Scientist: The target is a bacterial RelE/ParE family toxin from a type II toxin-antitoxin system.

Its sequence is: MSEGPPSPSYEIRVERAAAKALAKRVRQEDAERIRRAIDDLAAEPRPPQSIELRGREGRRLRVGDYRVIYEVDDDELIVTVLGVGHRRDVYR

The starting design, a 92-residue minibinder, is: SERRLYSRAVDDLFDEMERQVERSLDEDPDMPPEENSERVFRRVMRRLEERHPDLRERHPAIYQRLERIARDEIPEDVETVARRRAEARARQ

Co-folded model of the target and the binder:
């Protein structure tokens, strides 16, 4: 007898470039907020603050003046964070 | 050279977005957000084209990318600045 299917929970993987950006180019206060927003993707990988990217695979999450670029693998239940940057920089 | 153009145009886009959001709210503080966003978008793109003549014709892929950025970012800017101004007025 199953106790019911568990709610999906995604594993969060942060690529080296994104981890480096978060550690070195983001103020500590903002980094904490961004980390929380990234962690929240585990339970909800497509929140209202996120949009699909046009012309490429992946999604963009807005956190204040920062943007998080990531992909969602629904088969493996993995969210991969590819980039983090200030809105002025992340599009370059 | 196209990479350099794009990087400069992104800087110019964000500078113009900041300027035009503030100007639009100065002119009409109570304009509905959707209407305000469309007015700001048109002004920003016109100013960007003035700074980069023939951008649309000579560099259509760059133009499309800048247009997409503006459409994603301007509504958030309008809402943010309008909210900040309303909060500041309430404190007076």
């Amino acid at each position: 007898m199953s106790e019911g299917p568990p709610s999906p929970s995604y594993e969060i993987r942060v690529e080296r470039a994104a981890a480096k950006a978060l550690a070195k180019r983001v103020r500590q206060e903002d980094a904490e907020r961004i980390r929380r927003a990234i962690d929240d993707l585990a339970a909800e990988p497509r929140p209202p603050q996120s949009i699909e990217l046009r012309g490429r695979e992946g999604r963009r999450l807005r956190v204040g003046d920062y943007r998080v670029i990531y992909e969602v693998d629904d088969d493996e239940l993995i969210v991969t964070v590819l980039g983090v940057g200030h809105r002025r920089d992340v599009y370059r | 050279s196209e990479r350099r153009l794009y990087s400069r145009a992104v800087d110019d886009l964000f500078d113009e977005m900041e300027r035009q959001v503030e100007r639009s709210l100065d002119e009409d503080p109570d304009m509905p957000p959707e209407e305000n966003s469309e007015r700001v978008f048109r002004r920003v793109m016109r100013r960007l084209e003035e700074r980069h003549p023939d951008l649309r014709e000579r560099h259509p892929a760059i133009y499309q990318r800048l247009e997409r950025i503006a459409r994603d970012e301007i509504p958030e800017d309008v809402e943010t600045v309008a909210r900040r101004r309303a909060e500041a007025r309430a404190r007076q």

What site does it cover?

Colleague: An arginine-rich surface. The target's strands present I51, R60, R62 and R67, and its loops add R54, R87, R88, Y91 and R92. The binder faces them with helices 1 and 3. Every structure and binding outcome here is computed rather than measured.

Scientist: With the start as our working design, what's the predicted effect of the replacements F14L/E76I on binding?

Colleague: Strongly negative. In helix 1, binder F14 rests against target R87, R88 and Y91, while E76 in helix 3 forms salt bridges with target R60 and R62. This candidate has no reliable pose, plausibly because it gives up both an aromatic surface and a complementary charge.

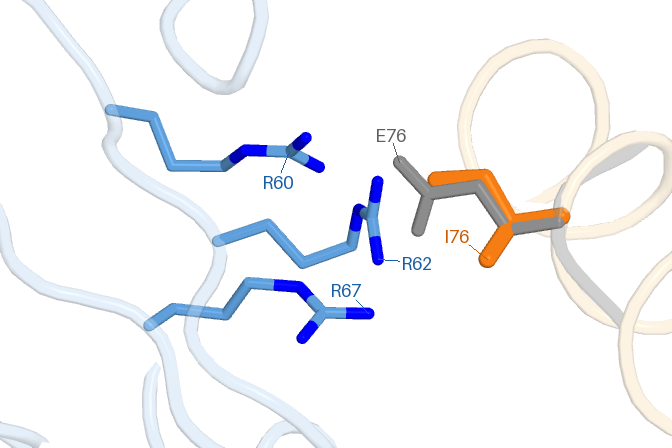
E76I overlaid on the earlier pose near target R60, R62 and R67, with the old side chain gray, the new one orange and target residues blue. Here and below, any dashes link polar atoms that lie close in one sampled model; some don't hold up in repeat predictions, and the text doesn't count them.

Scientist: Is binding impaired by D11A/I69R?

Colleague: Yes, severely, in the prediction. Binder D11 pairs with target R92, and binder I69 lies against target Y91. Alanine cannot keep that salt bridge, and arginine brings positive charge toward an already positive surface. Either could explain why no convincing complex emerges.

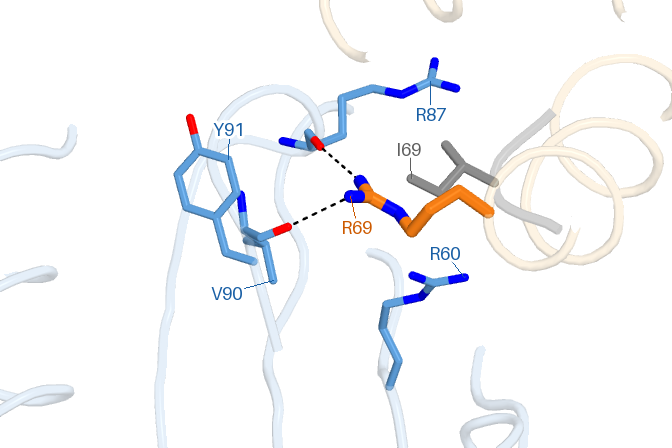
I69R with target R60, R87, V90 and Y91.

Scientist: Would R65M/E76R outcompete the working design for the target?

Colleague: No, it is expected to lose badly, and its placement is uncertain. Binder R65 only grazes target Y91, whereas E76 pairs with target R60 and R62. Reversing that charge probably turns attraction into repulsion, though the methionine's share is unknown.

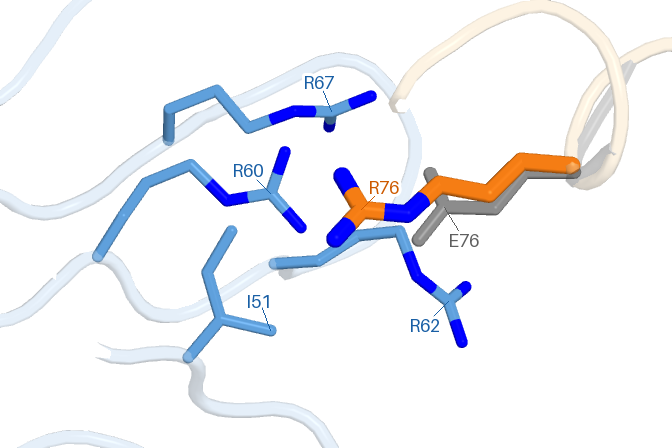
E76R overlaid on the earlier pose, with target I51, R60, R62 and R67.

Scientist: What's the modelled effect of F14H/E76D?

Colleague: Negative. The shorter D76 keeps the salt bridges to target R60 and R62. Binder H14 touches target R87 and R88 and hydrogen-bonds to the R87 backbone, but loses phenylalanine's contact with Y91. That makes position 14 the likelier cause.

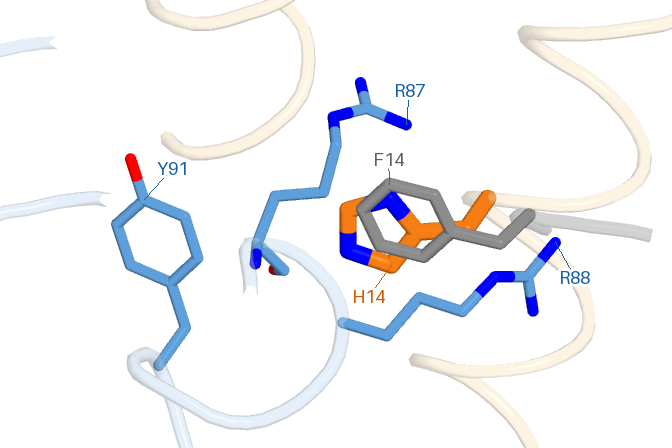
F14H beside target R87, R88 and Y91.

Scientist: Does F14L alone impair binding?

Colleague: Yes, predicted binding is weaker. Leucine still meets target R88 but no longer reaches R87 or Y91. Being hydrophobic is apparently not enough here: the side chain may need the length or breadth to span the loop.

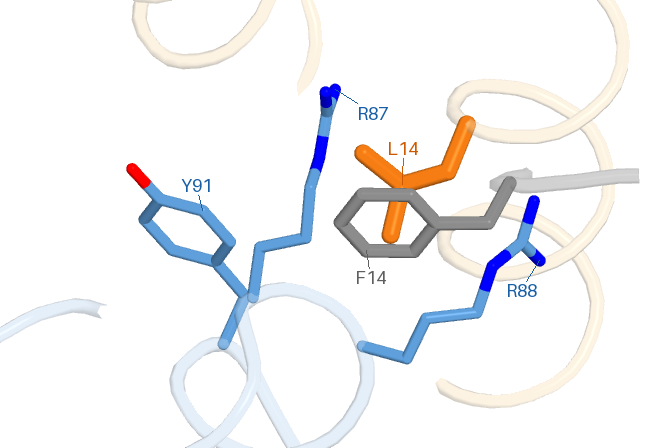
F14L beside target R87, R88 and Y91.

Scientist: Would R3E/S7F/L25F outcompete the working design?

Colleague: Plausibly not; they are predicted to be evenly matched. Binder positions 3 and 25 make no lasting contact with the target before or after. F7 leans on target R92, which serine only brushed, but the set brings no clear gain and is not kept.

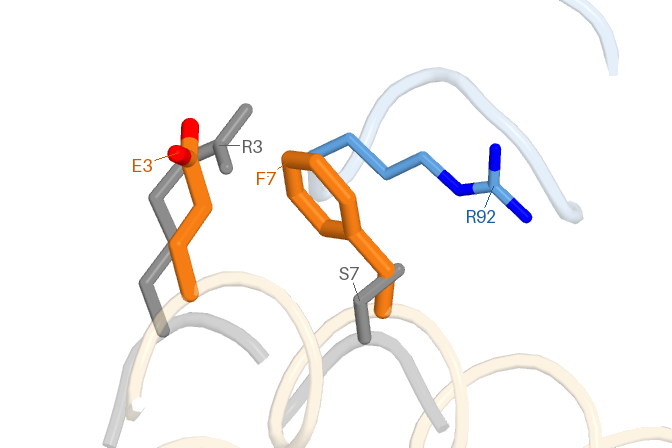
S7F and R3E, with target R92.

Scientist: How does D11Q/F14W/E73S affect predicted binding?

Colleague: Very negatively, leaving no dependable pose. Binder E73 forms salt bridges with target R60, R67 and R87 and a hydrogen bond with Y91, a network that a short, neutral serine is unlikely to sustain. Q11 also removes the charge facing target R92, and W14 may crowd the loop. Their effects can't be separated.

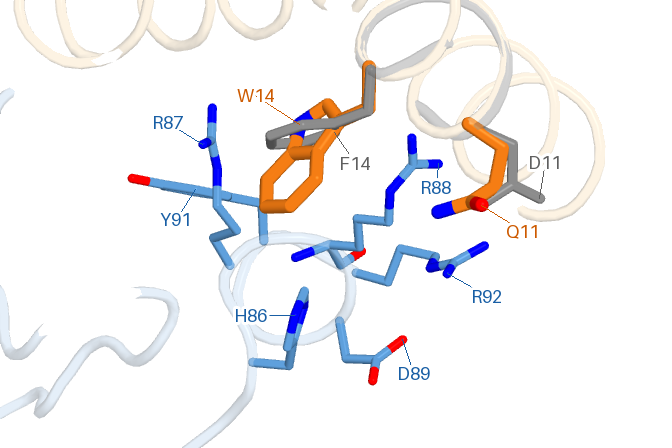
F14W and D11Q overlaid on the earlier pose, with target residues including R87, R88, Y91 and R92.

Scientist: Is binding impaired by M17W?

Colleague: Yes, it is computed to weaken. Either side chain only skims target R87, but that arginine now pairs with binder E18 instead of E73. The bulky ring may act indirectly, by shifting the neighboring salt bridges.

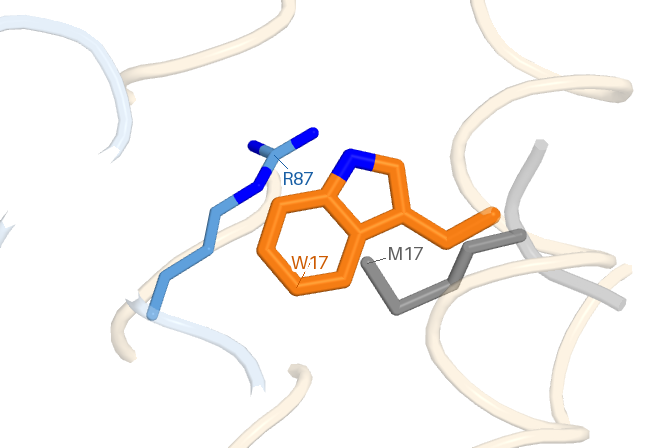
M17W near target R87.

Scientist: Would D11E/F14N win against the working design?

Colleague: No, it is predicted to lose by a wide margin, with no trustworthy pose. E11 retains the charge that paired with target R92, although on a longer arm. Small, polar N14 seems a poor substitute for the ring against target R87, R88 and Y91, but both replacements may contribute.

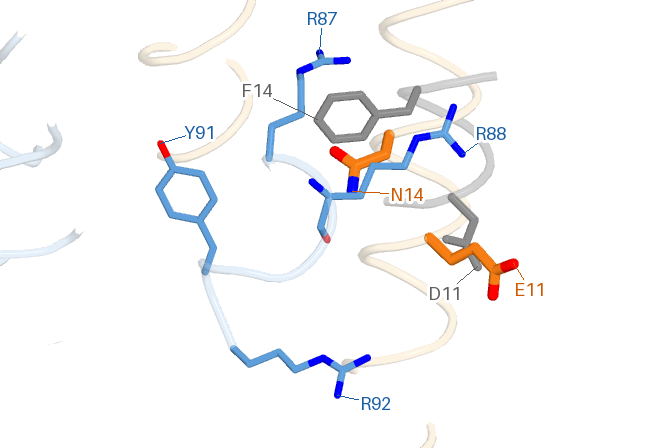
F14N and D11E with target R87, R88, Y91 and R92.

Scientist: What's the expected effect of D15H/E18Y/E73D?

Colleague: Negative, and the binder sits differently. Its D15 and E18 both formed salt bridges with target R88; now H15 hydrogen-bonds to target R25 and Y18 lies against R88. Binder D73 holds on to target R60 and R67 but loses R87 and Y91. The original acids may together help set the orientation.

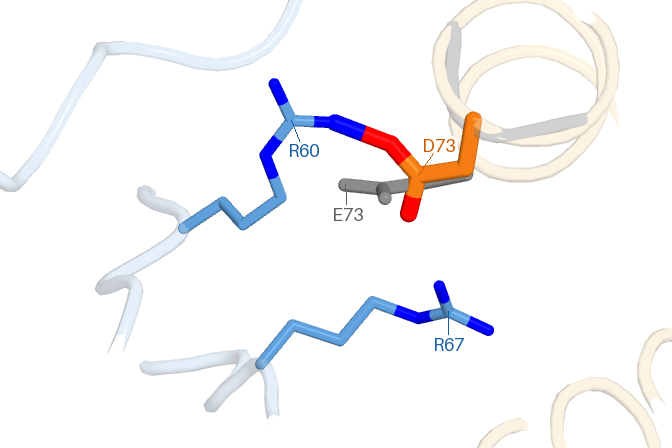
E73D with target R60 and R67, the old binder overlaid on the new pose.

Scientist: Does R65M/R68D/D72W impair binding?

Colleague: No, predicted binding is preserved. D68 turns a like-charge encounter with target R54 into a salt bridge. W72 extends that position's contact from target I51 to Q49, S50 and R62, and M65 meets target R56. However, binder E73 loses its bridge to target R60. Gains and losses may cancel, and the working design stays.

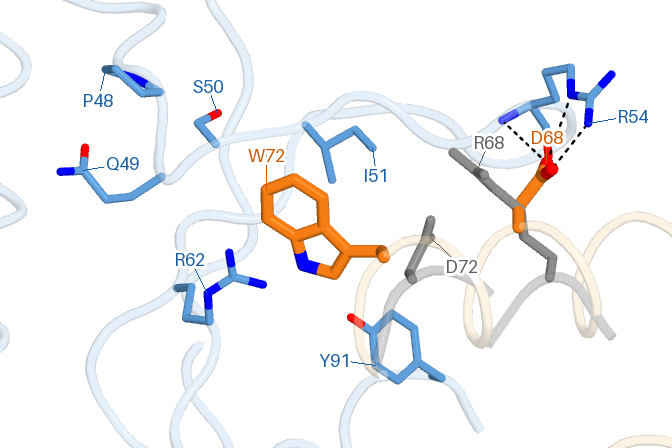
D72W and R68D with target residues including Q49, S50, I51, R54 and R62.

Scientist: Would E18Y/E73W outcompete the working design?

Colleague: No, the prediction is that it would lose. Both positions give up their salt bridges, and the pose changes. Binder Y18 moves to target A17, A21 and R25, while W73 settles against target R67, I69, V84 and G85. The new aromatic contacts apparently don't repay the lost charge pairing.

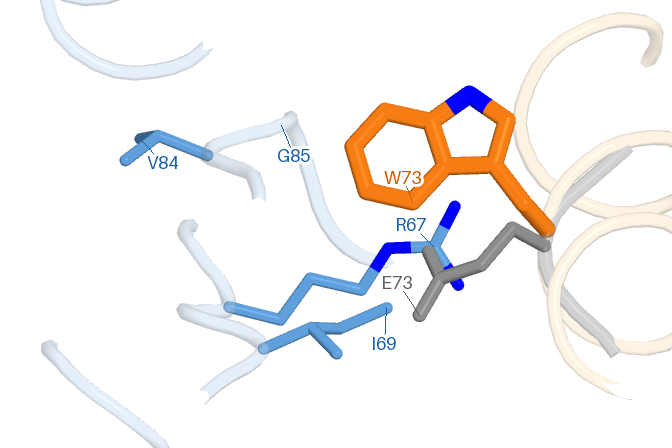
E73W with target R67, I69, V84 and G85, the old binder overlaid on the new pose.

Scientist: What does V10L/E76D do to modelled binding?

Colleague: Improves it. Binder V10 scarcely reached target R88 and R92, whereas the longer leucine nestles against Y91 and R92. D76 maintains the bridges to target R60 and R62. Binder R65 also gains a hydrogen bond to the target Y91 backbone, and binder R68 and R71 gain contacts with target G55 and R54, respectively. Better filling beside the tyrosine is a plausible reason, though neither replacement appears alone. This candidate becomes the working design.

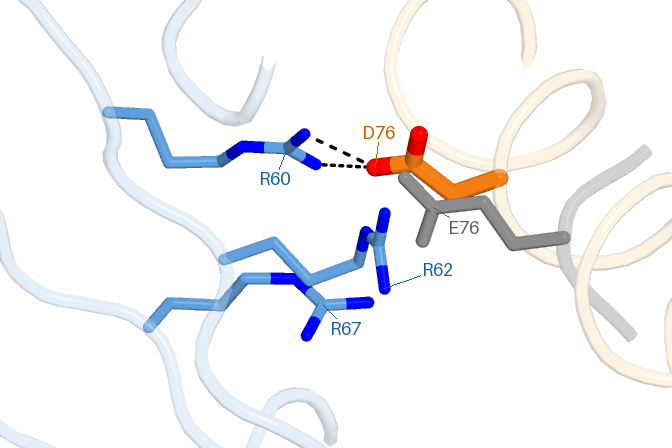
E76D with target R60, R62 and R67.

Scientist: Is binding impaired by adding F14M/R68A/D77I?

Colleague: Not at all; it's predicted to be enhanced. Flexible M14 touches target R88 and keeps the Y91 contact that leucine and histidine lost. A68 gives up a hydrogen bond to the target R54 backbone but stays against that residue without a competing positive charge. I77 trades a salt bridge with target R87 for packing, and R87 pairs with binder E18 instead of E73. That switch also accompanies M17W, so it can't decide the outcome alone. The replacements share the credit, and all carry forward.

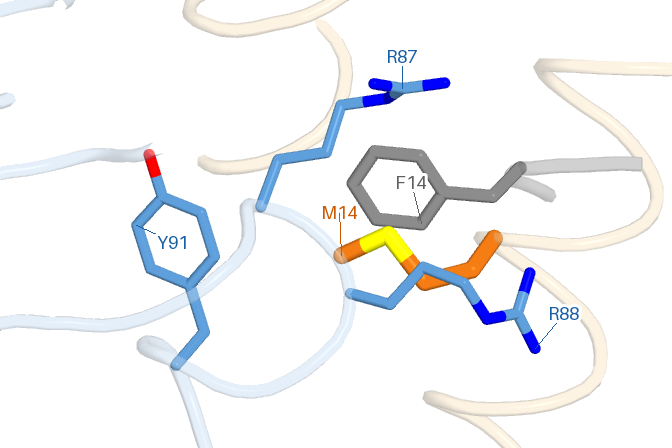
F14M beside target R87, R88 and Y91.

Scientist: Would A68N outcompete this working design?

Colleague: Yes, it is predicted to. Both alanine and asparagine sit against target R54, so the contacts don't explain the gain. A neutral, polar amide may simply suit an arginine neighbor. N68 joins the working design.

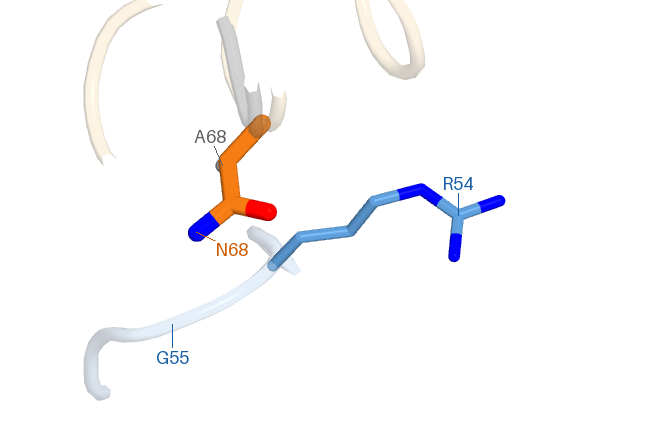
A68N with target R54 and G55.

Scientist: What's the computed effect of D15I/E18L on binding?

Colleague: Strongly negative. Binder D15 pairs with target R88, and E18 with both R87 and R88. Hydrophobic side chains cannot supply those salt bridges, which probably explains why this candidate has no credible pose. It is not kept.

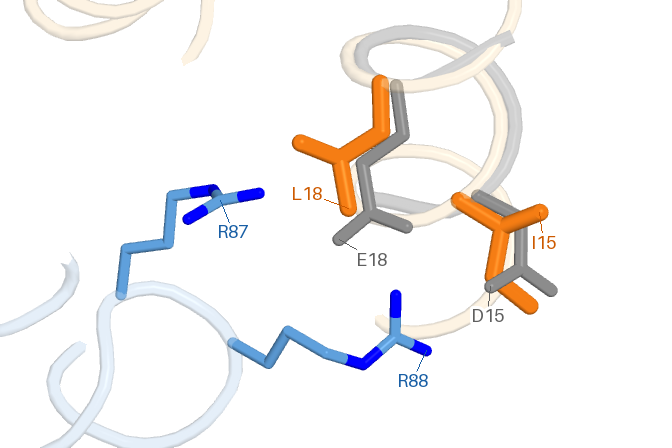
E18L and D15I overlaid on the earlier pose, with target R87 and R88.

Scientist: Which design ranks best overall?

Colleague: The one carrying V10L/F14M/R68N/E76D/D77I. It has a confidently modelled interface and is predicted to bind far better than the start.

Its sequence is: SERRLYSRALDDLMDEMERQVERSLDEDPDMPPEENSERVFRRVMRRLEERHPDLRERHPAIYQRLENIARDEIPDIVETVARRRAEARARQ

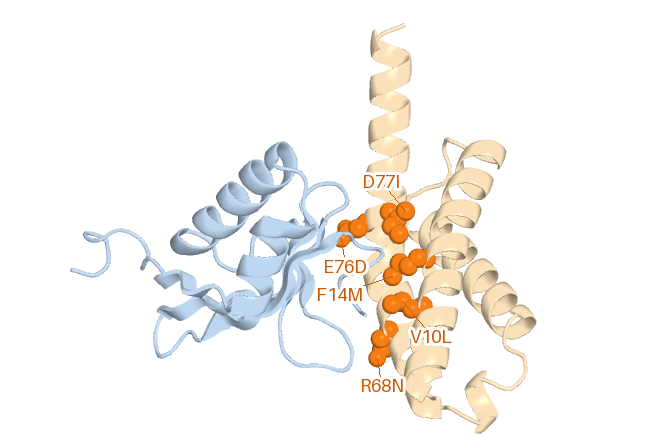
The whole final complex, with the target pale blue, the binder pale orange and side chains that differ from the start as orange spheres.

Scientist: So what does this target want from a binder?

Colleague: The predictions favor acids facing its arginines, around a nonpolar patch on its Y91. On helix 1, binder D11 meets target R92, while D15 and E18 serve the loop bearing R87 and R88. On helix 3, binder E73 links target R60, R67 and Y91, and an acid at 76 pairs with target R60 and R62.

For the patch, they favor binder L10, I69 and a side chain at 14 that reaches the tyrosine, such as methionine or phenylalanine, with binder Y6 and R65 hydrogen-bonding to its backbone. Asparagine is preferred to alanine at 68, beside target R54, and isoleucine is accommodated at 77, so not every acid is essential.

They argue against leucine at 14 and tryptophan at 17. On the less direct evidence of combined replacements, they also discourage polar residues at 14, arginine at 69 or 76, and stripping the negative charge from binder positions 11, 15, 18, 73 or 76.